# Side-chain changes in a nanobody against the protease Prp

The target was Prp, a ribosomal-processing cysteine protease from Lactobacillaceae. The site was mostly helical, with a hydrophobic patch beside polar side chains, and a strand and loop at its edge.

Target sequence: MIQANFYRDEQGYISHFRITGHADSGVYGHDIVCAAVSATAIGTVNSLQTLAGLKPKIAADQQNGGLLDVNINLDTNNDKRLISQVLLENLYGTLKSIETNYGDYISLNNDSQQEKIRG

Starting nanobody (VHH) sequence: QVQLVESGGGSVQAGGSLRLSCAASGSTSSVTMFGWFRQAPGKEREGVAALAPSTGRQYYADSVKGRFTVSLDNAKNTVYLQMNSLKPEDTALYYCAAFRVRFGFGGTPSLKIYWGQGTQVTVSA

This is the structural model for those sequences.
Amino acid sequence: MIQANFYRDEQGYISHFRITGHADSGVYGHDIVCAAVSATAIGTVNSLQTLAGLKPKIAADQQNGGLLDVNINLDTNNDKRLISQVLLENLYGTLKSIETNYGDYISLNNDSQQEKIRG
Amino acid sequence: QVQLVESGGGSVQAGGSLRLSCAASGSTSSVTMFGWFRQAPGKEREGVAALAPSTGRQYYADSVKGRFTVSLDNAKNTVYLQMNSLKPEDTALYYCAAFRVRFGFGGTPSLKIYWGQGTQVTVSA
């Protein structure tokens, strides 16, 4: 099962995400979801550099089912920080859509348990 | 393909409140983030508040946190900025923006930003 975790700083900005279990397993439904998650996550990491002008810290490892760990330094100007959040909210929303349709293969978590629901 | 029309600007005394509206039309289902920006005379445009439609997440500049609230009415495709405890330094032309992210084949997304025409907010001492 793919695990996707998003972490927010004290100001509510997404500063870190971690994806595990996205390495191919030979199970057809799982491999399709792995491809979708990997393409989306890699595209987002690239866009943090090309569109937001940031240099995220990336750790990637294909052993033990796959690991992608991305830390974003948000000590930057307000506009670059906002663009980074547009891209990261897009990643989260895309993965949420995948989870809705393929919930047997992906579990999406954010630090929403530390977050108050507001109307 | 996204059109934004702001309204609700005007003049108010310090300590007062205003609510800005941004009516969105066109391909709004593809919008990743709505944002409010402002530009005071002689200053660069700055982000004020933003809301992600898919999650309801709200983002605020430090200068307005606790005083301004961004919200979205999905049924009307309208984004609001509730501005309370207004100060003279909040005087600016306020713009609504819509951010759309698309992934192309090859993994590099493109970002398109749609802007409204702006609505003036003036806060007198």
């Amino acid at each position: 099962m793919i695990q996707a975790n998003f972490y927010r700083d004290e100001q509510g900005y997404i500063s870190h995400f971690r994806i595990t279990g996205h390495a191919d397993s030979g199970v057809y439904g799982h491999d399709i979801v792995c491809a979708a998650v990997s393409a989306t996550a890699i595209g987002t990491v690239n866009s943090l550099q090309t569109l937001a002008g940031l240099k995220p810290k990336i750790a990637a490892d294909q052993q033990n089912g796959g690991l992608l760990d991305v830390n974003i330094n948000l000590d930057t100007n307000n506009d670059k920080r906002l663009i980074s959040q547009v891209l990261l909210e897009n990643l989260y929303g895309t993965l949420k859509s995948i989870e809705t349709n393929y919930g047997d293969y992906i579990s999406l978590n954010n630090d929403s348990q530390q977050e108050k629901i507001r109307g | 393909q996204v059109q934004l029309v702001e309204s609700g600007g005007g003049s108010v005394q310090a300590g007062g409140s205003l609510r800005l509206s941004c009516a969105a039309s066109g391909s709004t289902s593809s919008v990743t983030m709505f944002g409010w920006f402002r530009q005071a005379p002689g200053k660069e445009r700055e982000g004020v508040a933003a809301l992600a439609p898919s999650t309801g997440r709200q983002y605020y500049a430090d200068s307005v946190k606790g005083r301004f609230t961004v919200s979205l009415d999905n049924a009307k495709n309208t984004v609001y900025l509730q501005m309370n405890s207004l100060k003279p330094e909040d005087t600016a032309l306020y713009y609504c923006a819509a951010f759309r992210v698309r992934f192309g084949f090859g993994g590099t997304p493109s970002l398109k930003i749609y802007w409204g025409q702006g609505t003036q907010v003036t806060v007198s001492a």

All structures and binding effects described here were computed, and none was measured at the bench. Numbering is sequential along each chain and follows no antibody scheme. Each design was compared with its parent sequence, the best one up to that point.

## Tyr59Thr

In the binder's CDR2, Tyr59 hydrogen-bonded to target Arg8 and Glu89 and lay against Tyr13 and Gln85. The predicted outcome of threonine was a large loss of affinity. No reliable complex emerged, but threonine was presumably too short to span those partners.

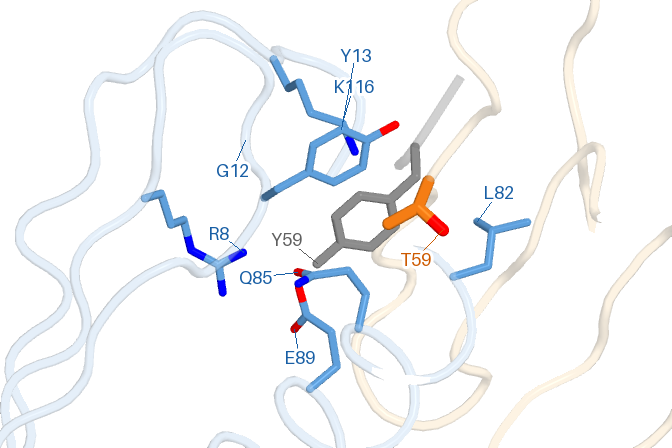
Tyr59Thr, with the old side chain gray, the new one orange and target residues, including Arg8, Tyr13 and Glu89, blue. Only one of the repeated predictions is pictured each time, with dashes for its possible hydrogen bonds; the text follows the consensus of the predictions, so the two can differ.

## Thr55Met

Thr55 in CDR2 hydrogen-bonded to target Glu89 and touched Tyr92. The methionine variant was expected to bind less tightly than the parent sequence. Its placement was uncertain; the missing hydroxyl and the added length were both plausible causes.

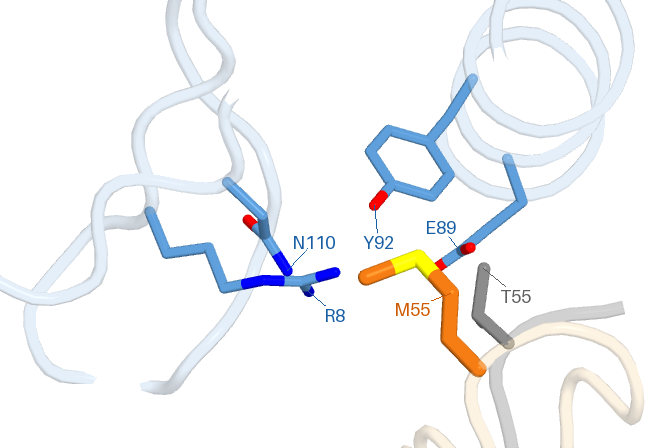
Thr55Met beside target Glu89 and Tyr92.

## Ala52Arg

Ala52 in CDR2 sat against target Glu89. Modelled binding with arginine was far worse. The binder could not be placed with confidence, and I suspect that lack of room outweighed any attraction to the glutamate.

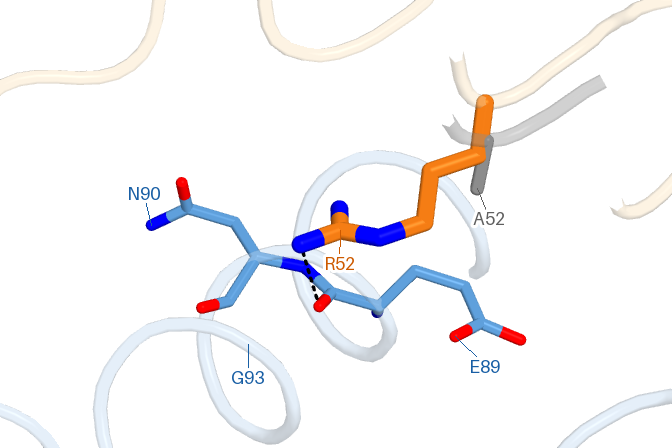
Ala52Arg with target Glu89, Asn90 and Gly93.

## Met33Leu

Met33 in CDR1 lay along target Gln85, Val86 and Glu89. With leucine, predicted affinity decreased. There was no dependable structure to inspect, though a branched chain may have followed the helix less well than flexible methionine.

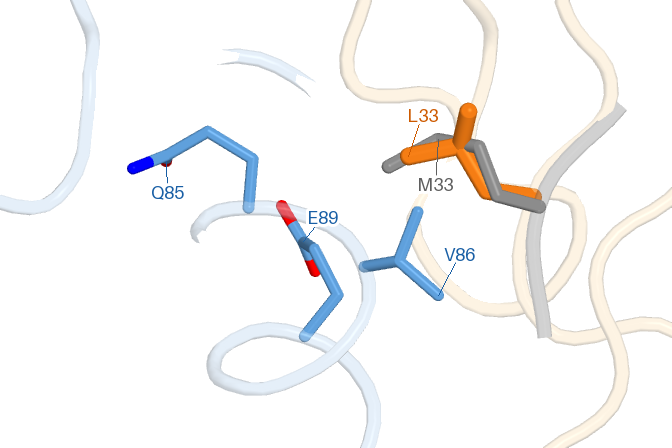
Met33Leu with target Gln85, Val86 and Glu89.

## Phe99Val

Phe99 in CDR3 covered target Ile83 and Val86. The valine variant's computed affinity sank far below that of the parent sequence, still the starting nanobody. The binding mode was unresolved, but valine probably lacked the reach to cover this hydrophobic patch.

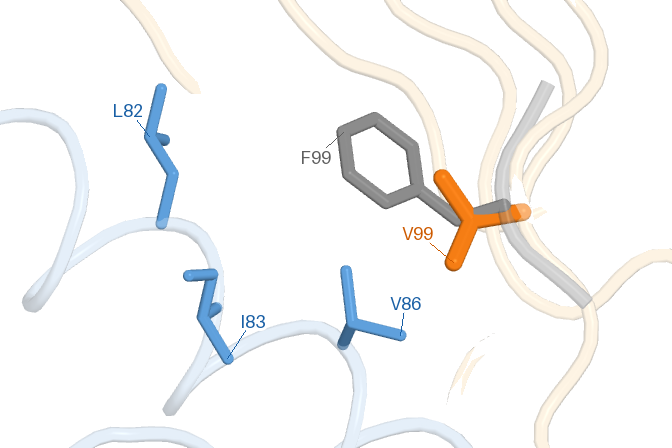
Phe99Val near target Leu82, Ile83 and Val86.

## Thr32Val

Thr32 in CDR1 rested on target Val86, Glu89 and Asn90. The prediction for valine was a gain of affinity, and the change was kept. Valine touched the same residues, while the binder's Gly47 backbone gained a hydrogen bond to target Asp79 and its Phe103 left target Gly43. Replacing a hydroxyl with a methyl may have eased burial in this background, though the local contacts offered no explanation.

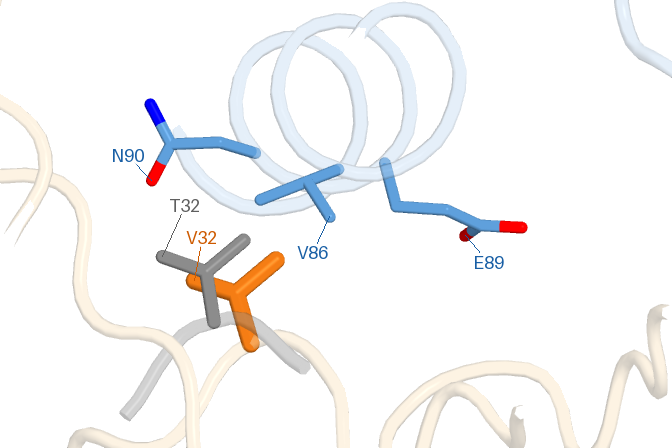
Thr32Val with target Val86, Glu89 and Asn90.

## Arg57Thr

Arg57 in CDR2 lay against the target's Arg8. Predicted binding with threonine was better, so this design became the parent sequence. Thr57 stayed against Arg8 and hydrogen-bonded to it, although binder Phe103 lost a contact with target Thr40. The likely benefit was trading repulsion between positive charges for a compatible polar contact.

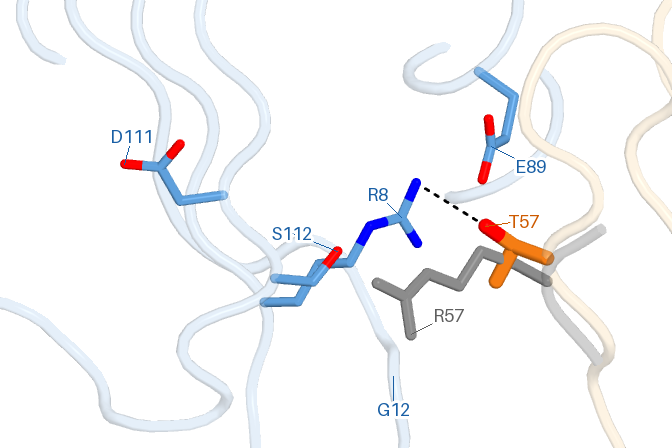
Arg57Thr near target Arg8, Gly12 and Glu89.

## Val32Leu

In the model of this parent sequence, binder Val32 touched target Asn90. The leucine variant was expected to bind far less tightly. It had no well-defined position on the target, perhaps because even one more carbon crowded the helix.

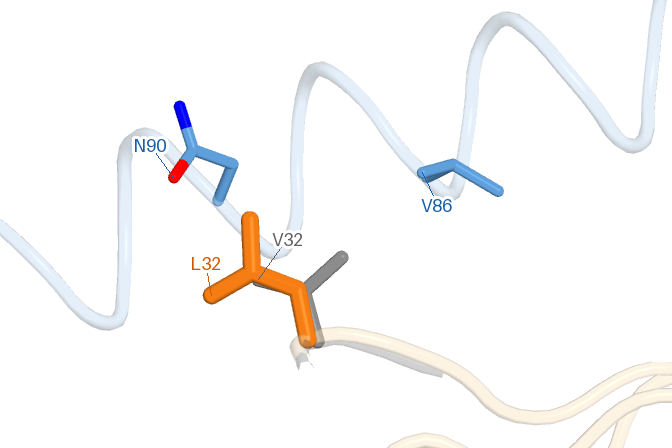
Val32Leu beside target Val86 and Asn90.

## Thr55Ser

Binder Thr55 still hydrogen-bonded to target Glu89 and leaned on Tyr92. With serine, computed affinity increased, and the change was carried forward. Both contacts survived, the binder's Ser54 backbone gained a hydrogen bond to target Lys96, and its Thr57 reached target Gly12. Shedding the methyl while retaining the hydroxyl may have let CDR2 settle closer.

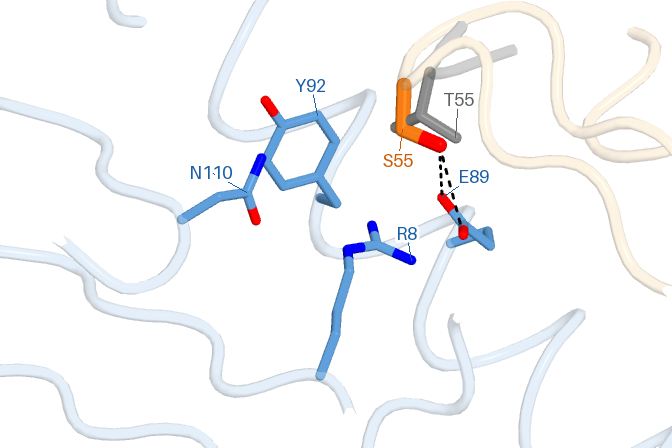
Thr55Ser with target Arg8, Glu89 and Tyr92.

## Ser54Ile

Ser54 in CDR2 met target Lys96 through that backbone hydrogen bond. The isoleucine variant's predicted affinity stayed about level, and serine remained. Ile54 touched target Tyr92 and Gly93 instead, while binder Val32 lost target Val86 and Glu89, so gains and losses may have cancelled.

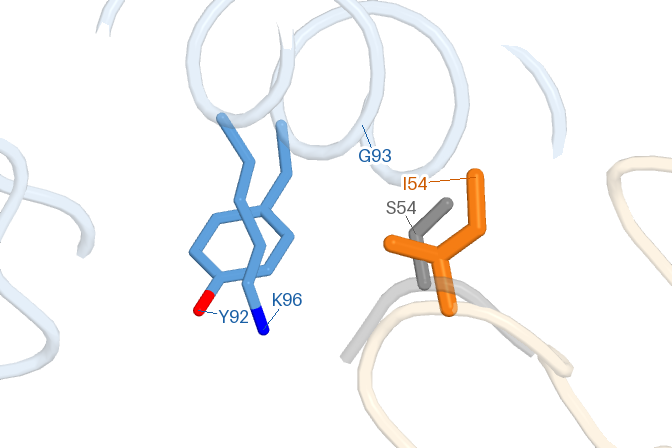
Ser54Ile with target Tyr92, Gly93 and Lys96.

## Gln58Arg

Gln58 in CDR2 only grazed target Gln11. Arginine brought essentially no change in predicted affinity and was not adopted. It brushed target Ile117, while binder Leu111 gained target Val86 and binder Tyr59 lost its packing against Glu89. Position 58 seemed too peripheral to matter much.

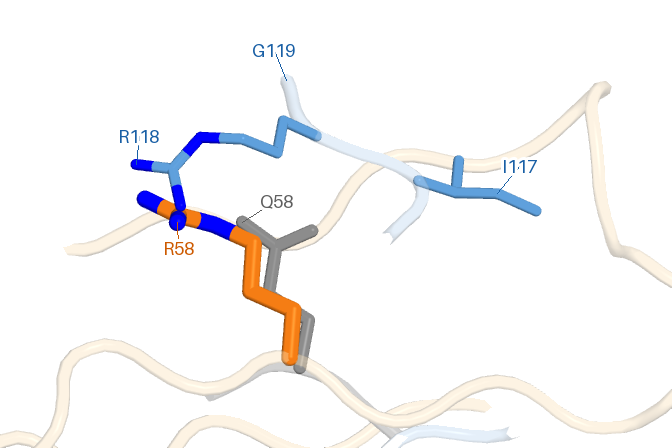
Gln58Arg near target Ile117, Arg118 and Gly119.

## Val32His

Binder Val32 now sat among target Val86, Glu89 and Asn90. With histidine, the design was expected to bind much more weakly than the parent sequence. His32 hydrogen-bonded to Asn90 but lost the other two neighbours, suggesting that the new bond could not pay for a poorly fitting ring.

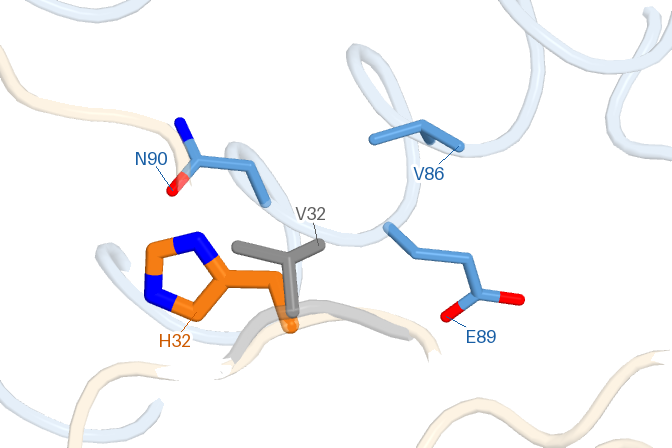
Val32His with target Val86, Glu89 and Asn90.

## Val32Thr

This change restored the original threonine where binder Val32 met target Val86, Glu89 and Asn90. Modelled binding was on par with the parent sequence, which kept valine. Thr32 retained those contacts and hydrogen-bonded to Asn90, while binder Tyr59 lost packing against Glu89. A satisfied hydroxyl might explain why valine's earlier advantage did not reappear.

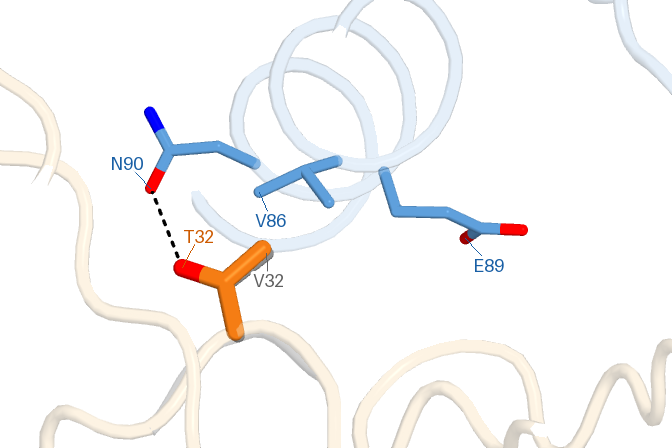
Val32Thr beside target Val86, Glu89 and Asn90.

## Met33Trp

Binder Met33 still stretched across target Gln85, Val86 and Glu89. With tryptophan, predicted affinity decreased sharply. No trustworthy complex resulted, but taken with leucine, this suggested a space suited to a slim, flexible chain.

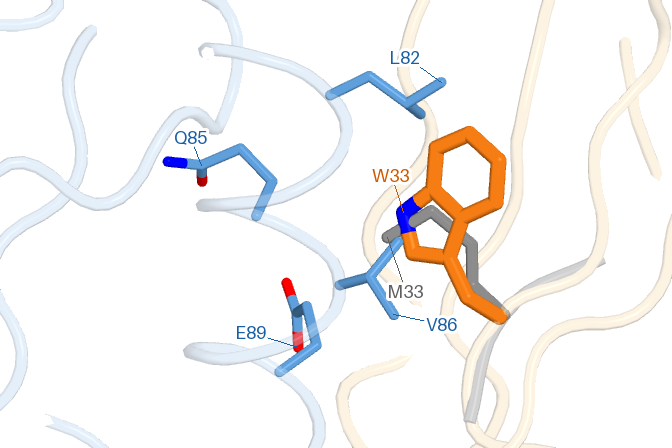
Met33Trp with target Leu82, Gln85, Val86 and Glu89.

## Phe103Leu

Phe103 in CDR3 lay over target Gly43. The leucine variant's computed affinity rose above that of the parent sequence, which it replaced. Leu103 touched both Thr40 and Gly43, so it probably fitted the shallow helical surface around the glycine better than the ring had.

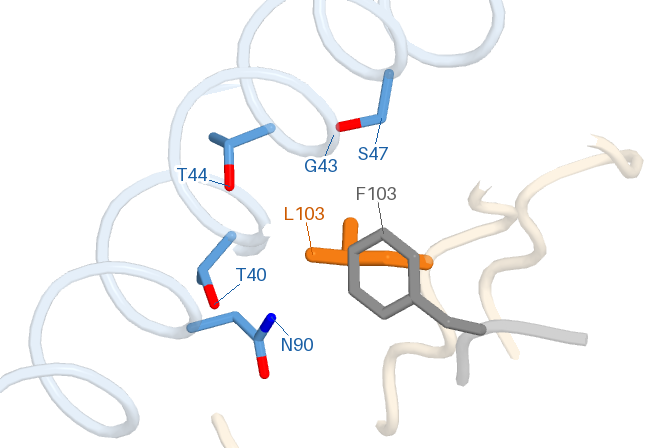
Phe103Leu near target Thr40, Gly43 and Thr44.

## Phe105Ala

Phe105 in CDR3 covered target Ala39 and Thr40. The predicted result of alanine was a loss of affinity. Ala105 made no consistent contact, and binder Leu103 lost target Thr40 and Gly43 too, as though the ring had anchored this part of the loop.

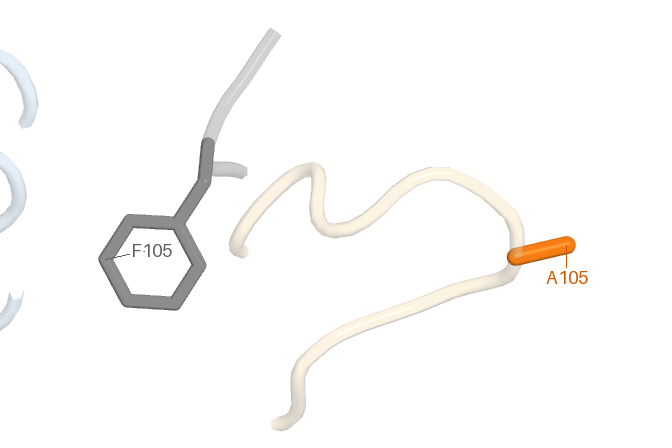
Phe105Ala, with the old binder superposed on the new pose and no target residue near enough to draw.

## Leu111Val

Leu111 in CDR3 touched target Ile83 and Val86. The valine variant was expected to bind about as well as the parent sequence, so leucine stayed. Val111 met Ile83 and Leu87, binder Val101 picked up target Val86, and binder Pro109 lost target Ser47. The loop apparently redistributed its packing at little cost.

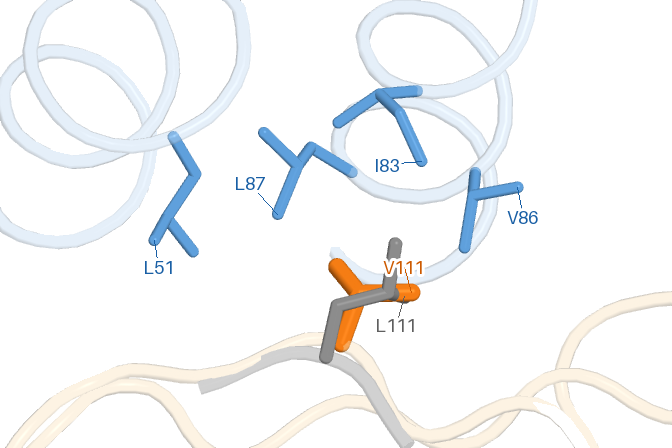
Leu111Val with target Ile83, Val86 and Leu87.

## The final design and what Prp favored

The best design carried Thr32Val, Thr55Ser, Arg57Thr and Phe103Leu. Its interface was modelled confidently, and its predicted binding was far better than that of the starting nanobody.

Final sequence: QVQLVESGGGSVQAGGSLRLSCAASGSTSSVVMFGWFRQAPGKEREGVAALAPSSGTQYYADSVKGRFTVSLDNAKNTVYLQMNSLKPEDTALYYCAAFRVRLGFGGTPSLKIYWGQGTQVTVSA

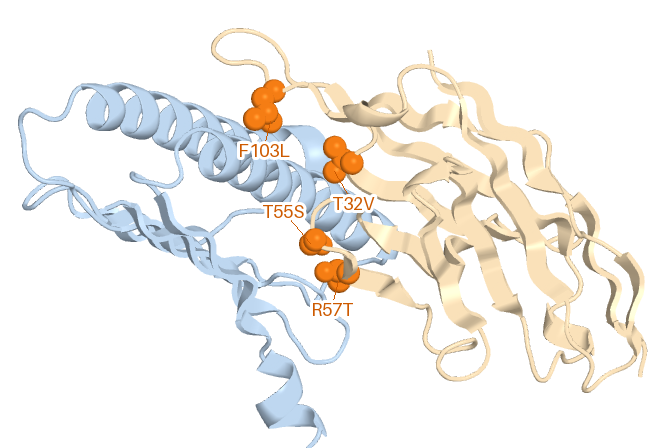
The final complex, with the target pale blue, the binder pale orange and side chains differing from the start as orange spheres.

Around the target's Arg8 and Glu89, the predictions favored hydroxyl groups on the binder: a long-reaching tyrosine at 59, a small serine at 55 and a neutral threonine at 57. Against the helix bearing Glu89, they favored alanine at 52, flexible methionine at 33 and a compact, beta-branched residue at 32, where threonine matched valine once CDR2 had changed.

In CDR3, they favored hydrophobic cover, with phenylalanine at 99 over target Val86 and at 105 over Ala39 and Thr40, and leucine at 103 over Gly43. Binder positions 54, 58 and 111 each tolerated the one alternative tried. The changes to avoid, by these predictions, were added bulk at 32, 33, 52 or 55, branching at 33, a positive charge facing target Arg8, and small replacements for the rings at 59, 99 and 105.